Target, a YchJ-like middle NTF2-like domain-containing protein from the PVC group: MHQKCLCHSNKPYEDCCKPFHLETQYPDPVQLMRSRFSAYALGLVNYIIETTHKEHPDFKKDLDVWKEEIEFFCEATEFVNLKIMEKEIFQTQANVTFIAYLKQDGNSIKLFEKSLFLKENERWLYHSGQVELLK

Starting binder, a 121-residue nanobody: QVQLVESGGGLVQAGGSLRLSCAASGFTLDIYDAWWYRQAPGKEREWVAAISPNGSLIWYADSVKGRFTISRDNAKNTVYLQMNSLKPEDTAVYYCNVKQIVYTSHFGSYWGQGTQVTVSA

At the site, binder Trp35, Trp59 and their neighbours meet a target helix bearing Glu68, Glu69 and Phe72. The binder's CDR2 loop meets target Asp105, while CDR3 reaches a hydrophobic patch around target Phe37, Tyr40 and Phe98.

Numbering is sequential along each chain, not by an antibody scheme, and every mutation is in the binder. All structures and outcomes are model predictions, so experiments might show something different.

## Variant 1

Problem: How would binding shift if the binder took on Asp33→Arg?

Solution: It is predicted to weaken sharply. Binder Asp33, in CDR1, rests against target Phe72. Arginine may be too long for that space, but no reliable pose emerges to confirm this.

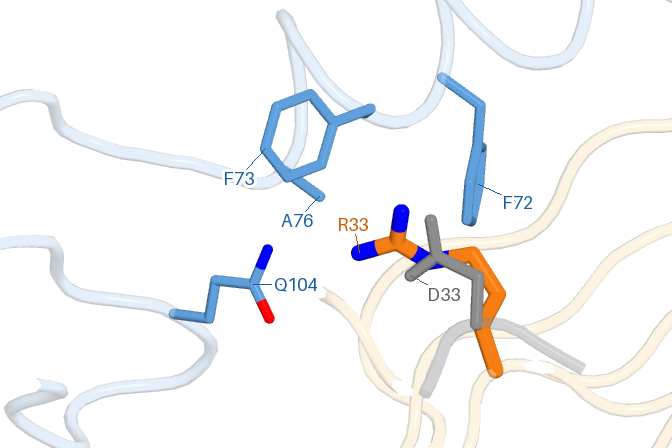
Asp33→Arg near target Phe72 and Gln104, with the old side chain gray, the new orange and target residues blue. Each close-up shows one of several predicted models, with close polar atoms joined by dashes; the text goes by what most predictions agree on, which may be fewer bonds.

## Variant 2

Problem: What consequence does His106→Pro have for binding?

Solution: Essentially none is predicted. In CDR3, histidine only grazes target His56 and Asp58, and proline grazes target Pro57, so little seems at stake.

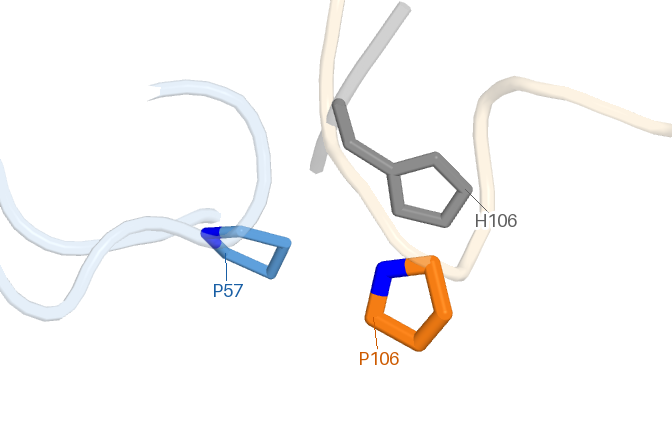
His106→Pro beside target Pro57, with the old binder overlaid on the new pose.

## Variant 3

Problem: Is Ala50→Leu + Trp59→His + Tyr103→Glu better, worse or the same as the running best?

Solution: Far worse in the prediction, with no dependable pose. Binder Ala50 and Trp59 normally contact target Phe72, and binder Tyr103 occupies the hydrophobic patch. Burying a charge there is probably costly, but the three effects cannot be separated.

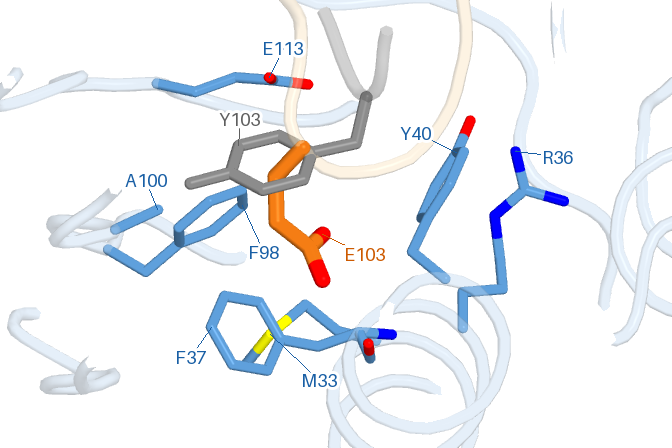
Tyr103→Glu among target Phe37, Tyr40 and Phe98.

## Variant 4

Problem: Does Gly55→Asn raise binding?

Solution: It doesn't; predicted binding is flat. A faint CDR2 contact with target Asp105 becomes a backbone hydrogen bond, without evident benefit.

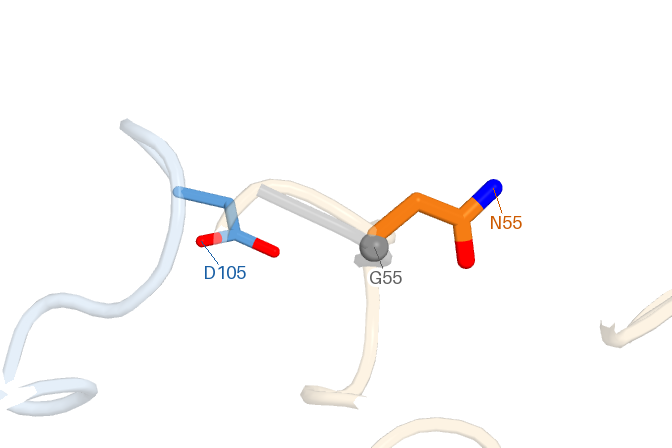
Gly55→Asn beside target Asp105.

## Variant 5

Problem: Is Ser105→Gly harmful or helpful?

Solution: Neither, as modelled. Both residues merely brush the target around His56, so this CDR3 hydroxyl appears dispensable.

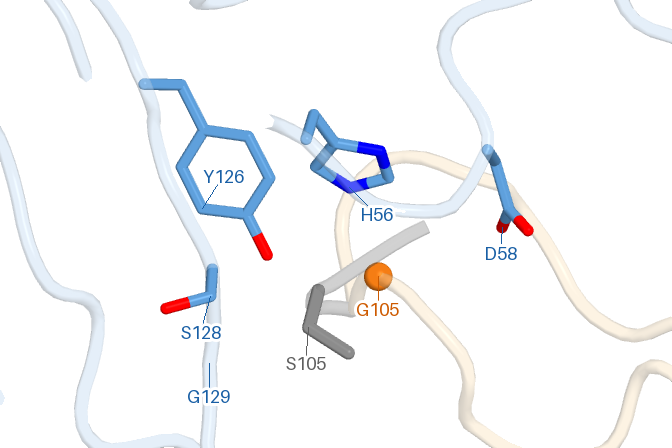
Ser105→Gly near target His56, Asp58 and Tyr126.

## Variant 6

Problem: Is Asn54→Val enhancing, neutral or detrimental for predicted affinity?

Solution: Neutral. Valine loses this CDR2 side chain's hydrogen bond to the backbone of target Asp105. It keeps the packing and its own backbone bond to that residue, which may suffice.

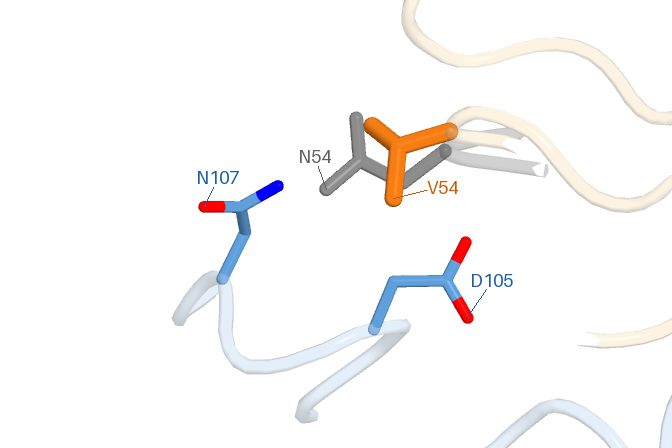
Asn54→Val beside target Asp105 and Asn107.

## Variant 7

Problem: How would binding shift with Ser56→Asp?

Solution: It is expected to stay about level. A CDR2 hydrogen bond to target Asp105 gives way to contact between two negative charges. The contacts don't explain why this is tolerated.

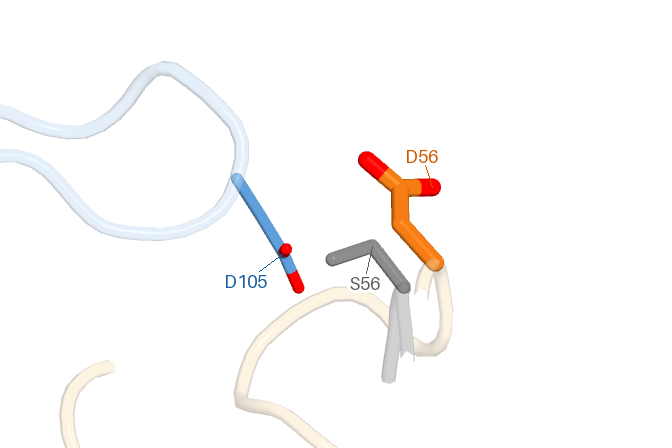
Ser56→Asp beside target Asp105.

## Variant 8

Problem: What does Tyr103→Leu do to binding?

Solution: Predicted binding becomes stronger, and this variant replaces the start as the running best. Like tyrosine, leucine contacts target Phe37, Tyr40, Phe98 and Leu111. It trades target Ala100 for Phe79 and adds a backbone hydrogen bond to target Tyr40, while binder Val102 reaches target Val131. A smaller, nonpolar side chain may let CDR3 settle more snugly.

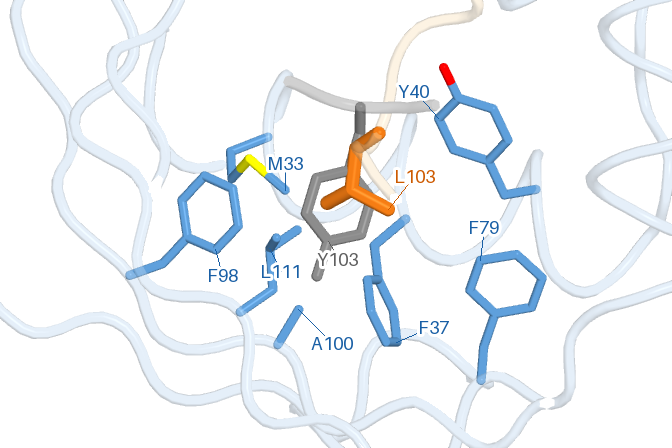
Tyr103→Leu among target Phe37, Tyr40, Phe79 and Phe98.

## Variant 9

Problem: How does Ser52→Val + Ser56→Arg + Leu57→Asn compare with the running best?

Solution: It is predicted to be far worse, and cannot be placed reliably. Both binder serines normally hydrogen-bond to target Asp105, while binder Leu57 covers target Phe72, Glu75 and Ala76. Losing polar and hydrophobic contacts together could unseat CDR2, though no single mutation can be blamed.

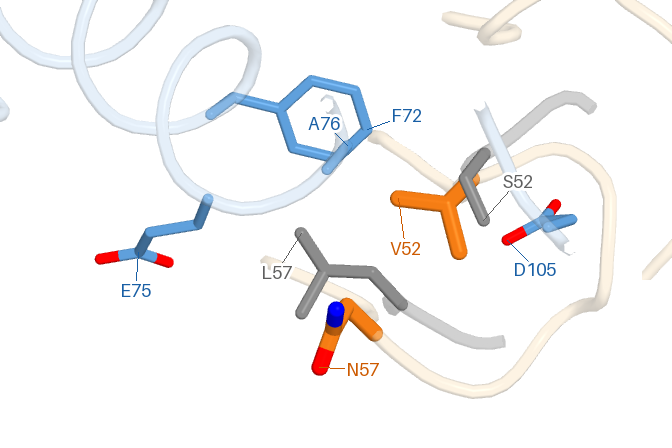
Ser52→Val + Leu57→Asn near target Phe72, Glu75, Ala76 and Asp105.

## Variant 10

Problem: Does Ser56→Gly raise binding?

Solution: No; computed binding holds steady. Glycine bonds to target Asp105 through its backbone, plausibly making up for the lost hydroxyl.

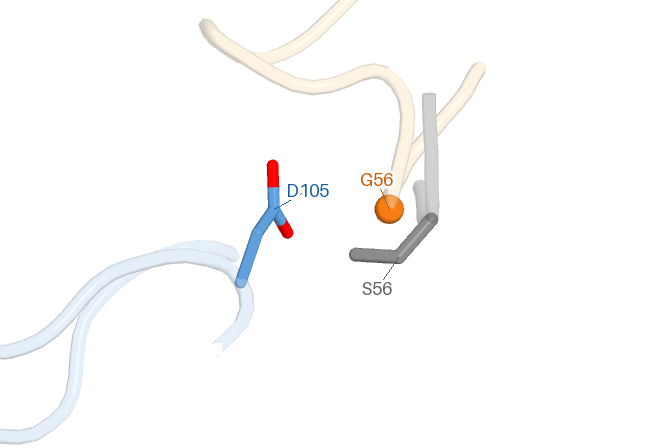
Ser56→Gly beside target Asp105.

## Variant 11

Problem: Is His106→Lys harmful or helpful?

Solution: Harmful, the prediction suggests. In the running best, histidine lies against target Pro57 and makes a backbone hydrogen bond to target Asp58. Lysine instead forms a salt bridge with that aspartate but approaches target Lys61, and binder Leu103 loses target Leu111. Repulsion and disturbed packing may outweigh the bridge.

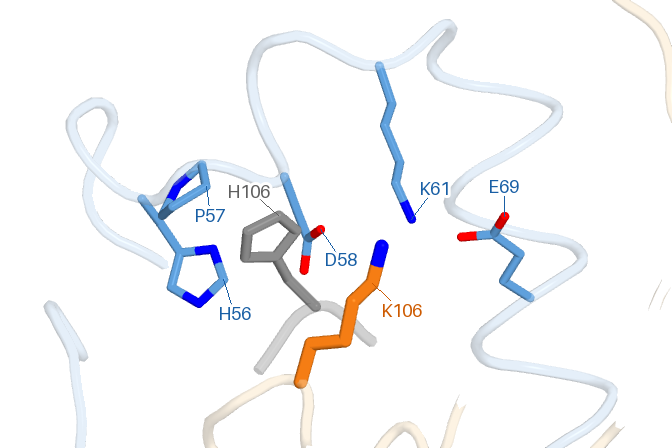
His106→Lys near target Pro57, Asp58 and Lys61.

## Variant 12

Problem: On this running best, is His106→Pro enhancing, neutral or detrimental?

Solution: Detrimental to predicted affinity. Proline meets target His56 but gives up the contacts with target Pro57 and Asp58, and binder Ile101 and Leu103 lose some packing. The mutation was neutral earlier, perhaps because histidine then had little to lose.

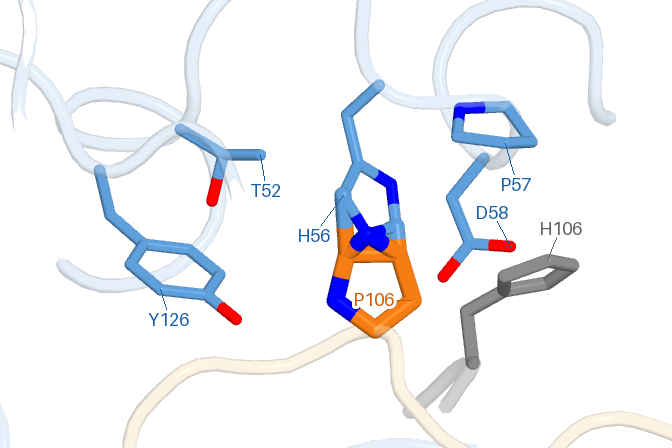
His106→Pro near target His56, Pro57 and Asp58.

## Variant 13

Problem: How would binding shift with Asn54→Gln?

Solution: Hardly at all, by the prediction. Like valine, glutamine keeps the backbone bond and packing at target Asp105, again suggesting a tolerant position.

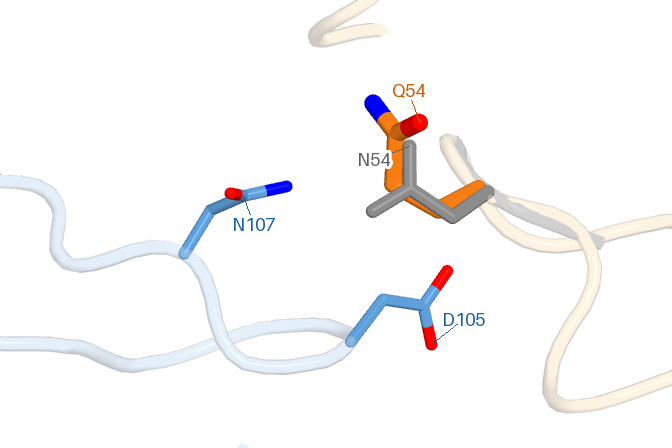
Asn54→Gln beside target Asp105 and Asn107.

## Variant 14

Problem: What consequence does Thr104→Met have?

Solution: Modelled binding becomes weaker. Threonine rests on target Tyr126, while methionine also reaches target Met33, Arg36, Phe98 and Glu113. Its neighbour, binder Leu103, loses target Leu111, so the extra bulk may displace CDR3. More contacts need not mean a better fit.

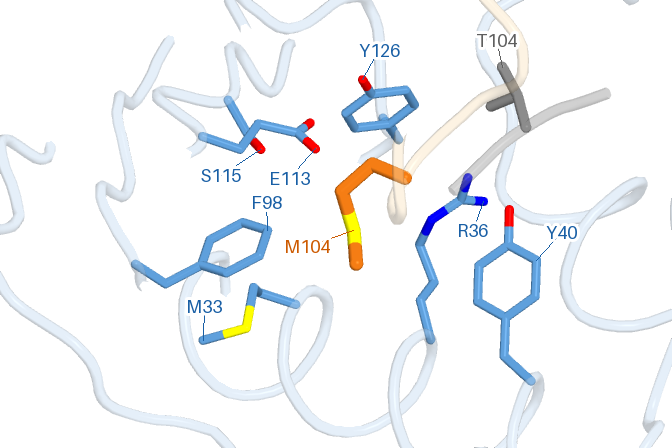
Thr104→Met near target Met33, Arg36 and Tyr126, with the old binder overlaid on the new pose.

## Variant 15

Problem: Is Ile31→Thr + Asn54→Gln + Ser56→Gly better, worse or the same as the running best?

Solution: Better, as computed, and all three join Leu103 in the running best. Binder Thr31, in CDR1, eases away from target Leu133, while binder Gln54 and Gly56 make backbone bonds to target Asp105. Those two mutations are neutral alone, so the gain may come from Thr31 or from the combination; the contacts don't settle it. Binder Leu103 loses target Leu111 here too, with binder Val102 taking it up, so that loss alone cannot explain the earlier setbacks.

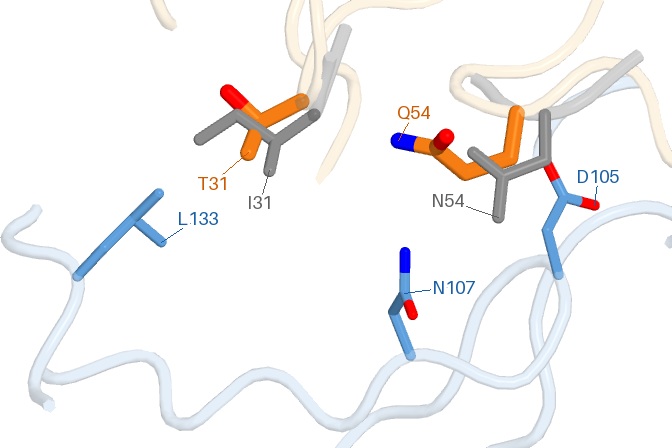
Ile31→Thr + Asn54→Gln with target Asp105, Asn107 and Leu133.

## Variant 16

Problem: Does Pro53→Thr raise binding?

Solution: It does, by a large predicted margin, and joins the running best. Proline simply leans on target Gln104. Threonine keeps that contact, hydrogen-bonds to it through its side chain, and makes backbone bonds to target Gln104 and Asp105. Binder Asp33 and Ser52 also engage target Gln104. Threonine's hydroxyl and backbone NH, both absent from proline, probably suit this polar edge.

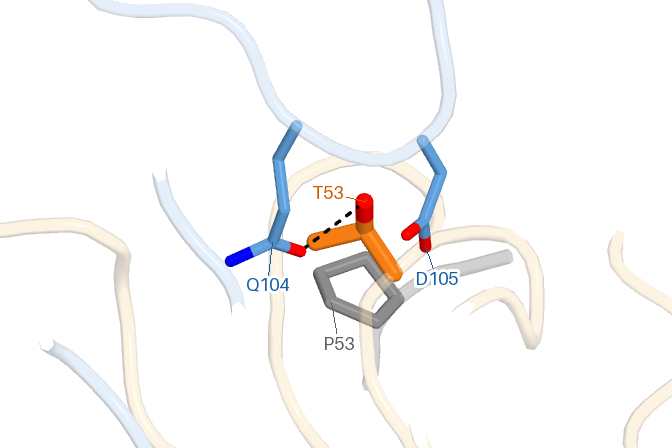
Pro53→Thr beside target Gln104 and Asp105.

## Variant 17

Problem: Is Ala50→Trp harmful or helpful?

Solution: Very harmful in the prediction, leaving no trustworthy pose. Alanine's methyl group already touches target Phe72, so an indole ring probably has no room.

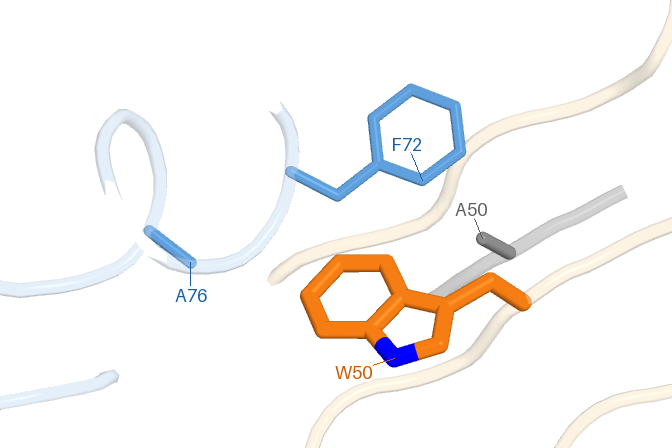
Ala50→Trp near target Phe72 and Ala76.

## Variant 18

Problem: Is Ser105→Gly now enhancing, neutral or detrimental?

Solution: Neutral for predicted affinity. Serine now hydrogen-bonds to target Asp58, which glycine only skims. That bond may be worth little, or a new contact between binder Gln54 and target Asn107 may compensate.

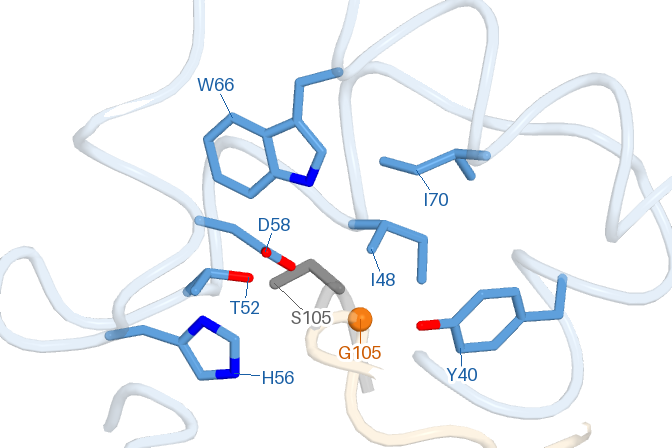
Ser105→Gly near target Tyr40, His56 and Asp58.

## What the target wants

The overall best is variant 16, carrying Ile31→Thr + Pro53→Thr + Asn54→Gln + Ser56→Gly + Tyr103→Leu. It is predicted to bind far better than the start, with a confidently modelled interface.

Its sequence: QVQLVESGGGLVQAGGSLRLSCAASGFTLDTYDAWWYRQAPGKEREWVAAISTQGGLIWYADSVKGRFTISRDNAKNTVYLQMNSLKPEDTAVYYCNVKQIVLTSHFGSYWGQGTQVTVSA

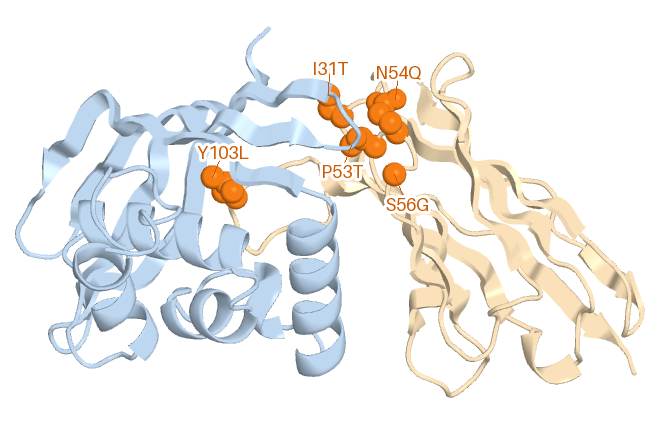
The final complex, with the target pale blue, the binder pale orange and side chains that differ from the start as orange spheres.

The predictions favor three anchors. In the target's hydrophobic patch, they prefer leucine to tyrosine at binder position 103. At target Gln104 and Asp105, they favor a hydrogen-bonding CDR2, with threonine over proline at 53 and considerable freedom at 54 to 56. Along the target helix, the best design keeps binder Asp33, Trp35, Ala50, Leu57 and Trp59 around target Phe72, and binder Lys99 paired with target Glu69.

They disfavor bulky replacements at binder positions 33 and 50, methionine at 104 and, once Leu103 is present, lysine or proline at 106. Charge at 103 and a polar residue at 57 also look risky, though each appears only alongside other mutations.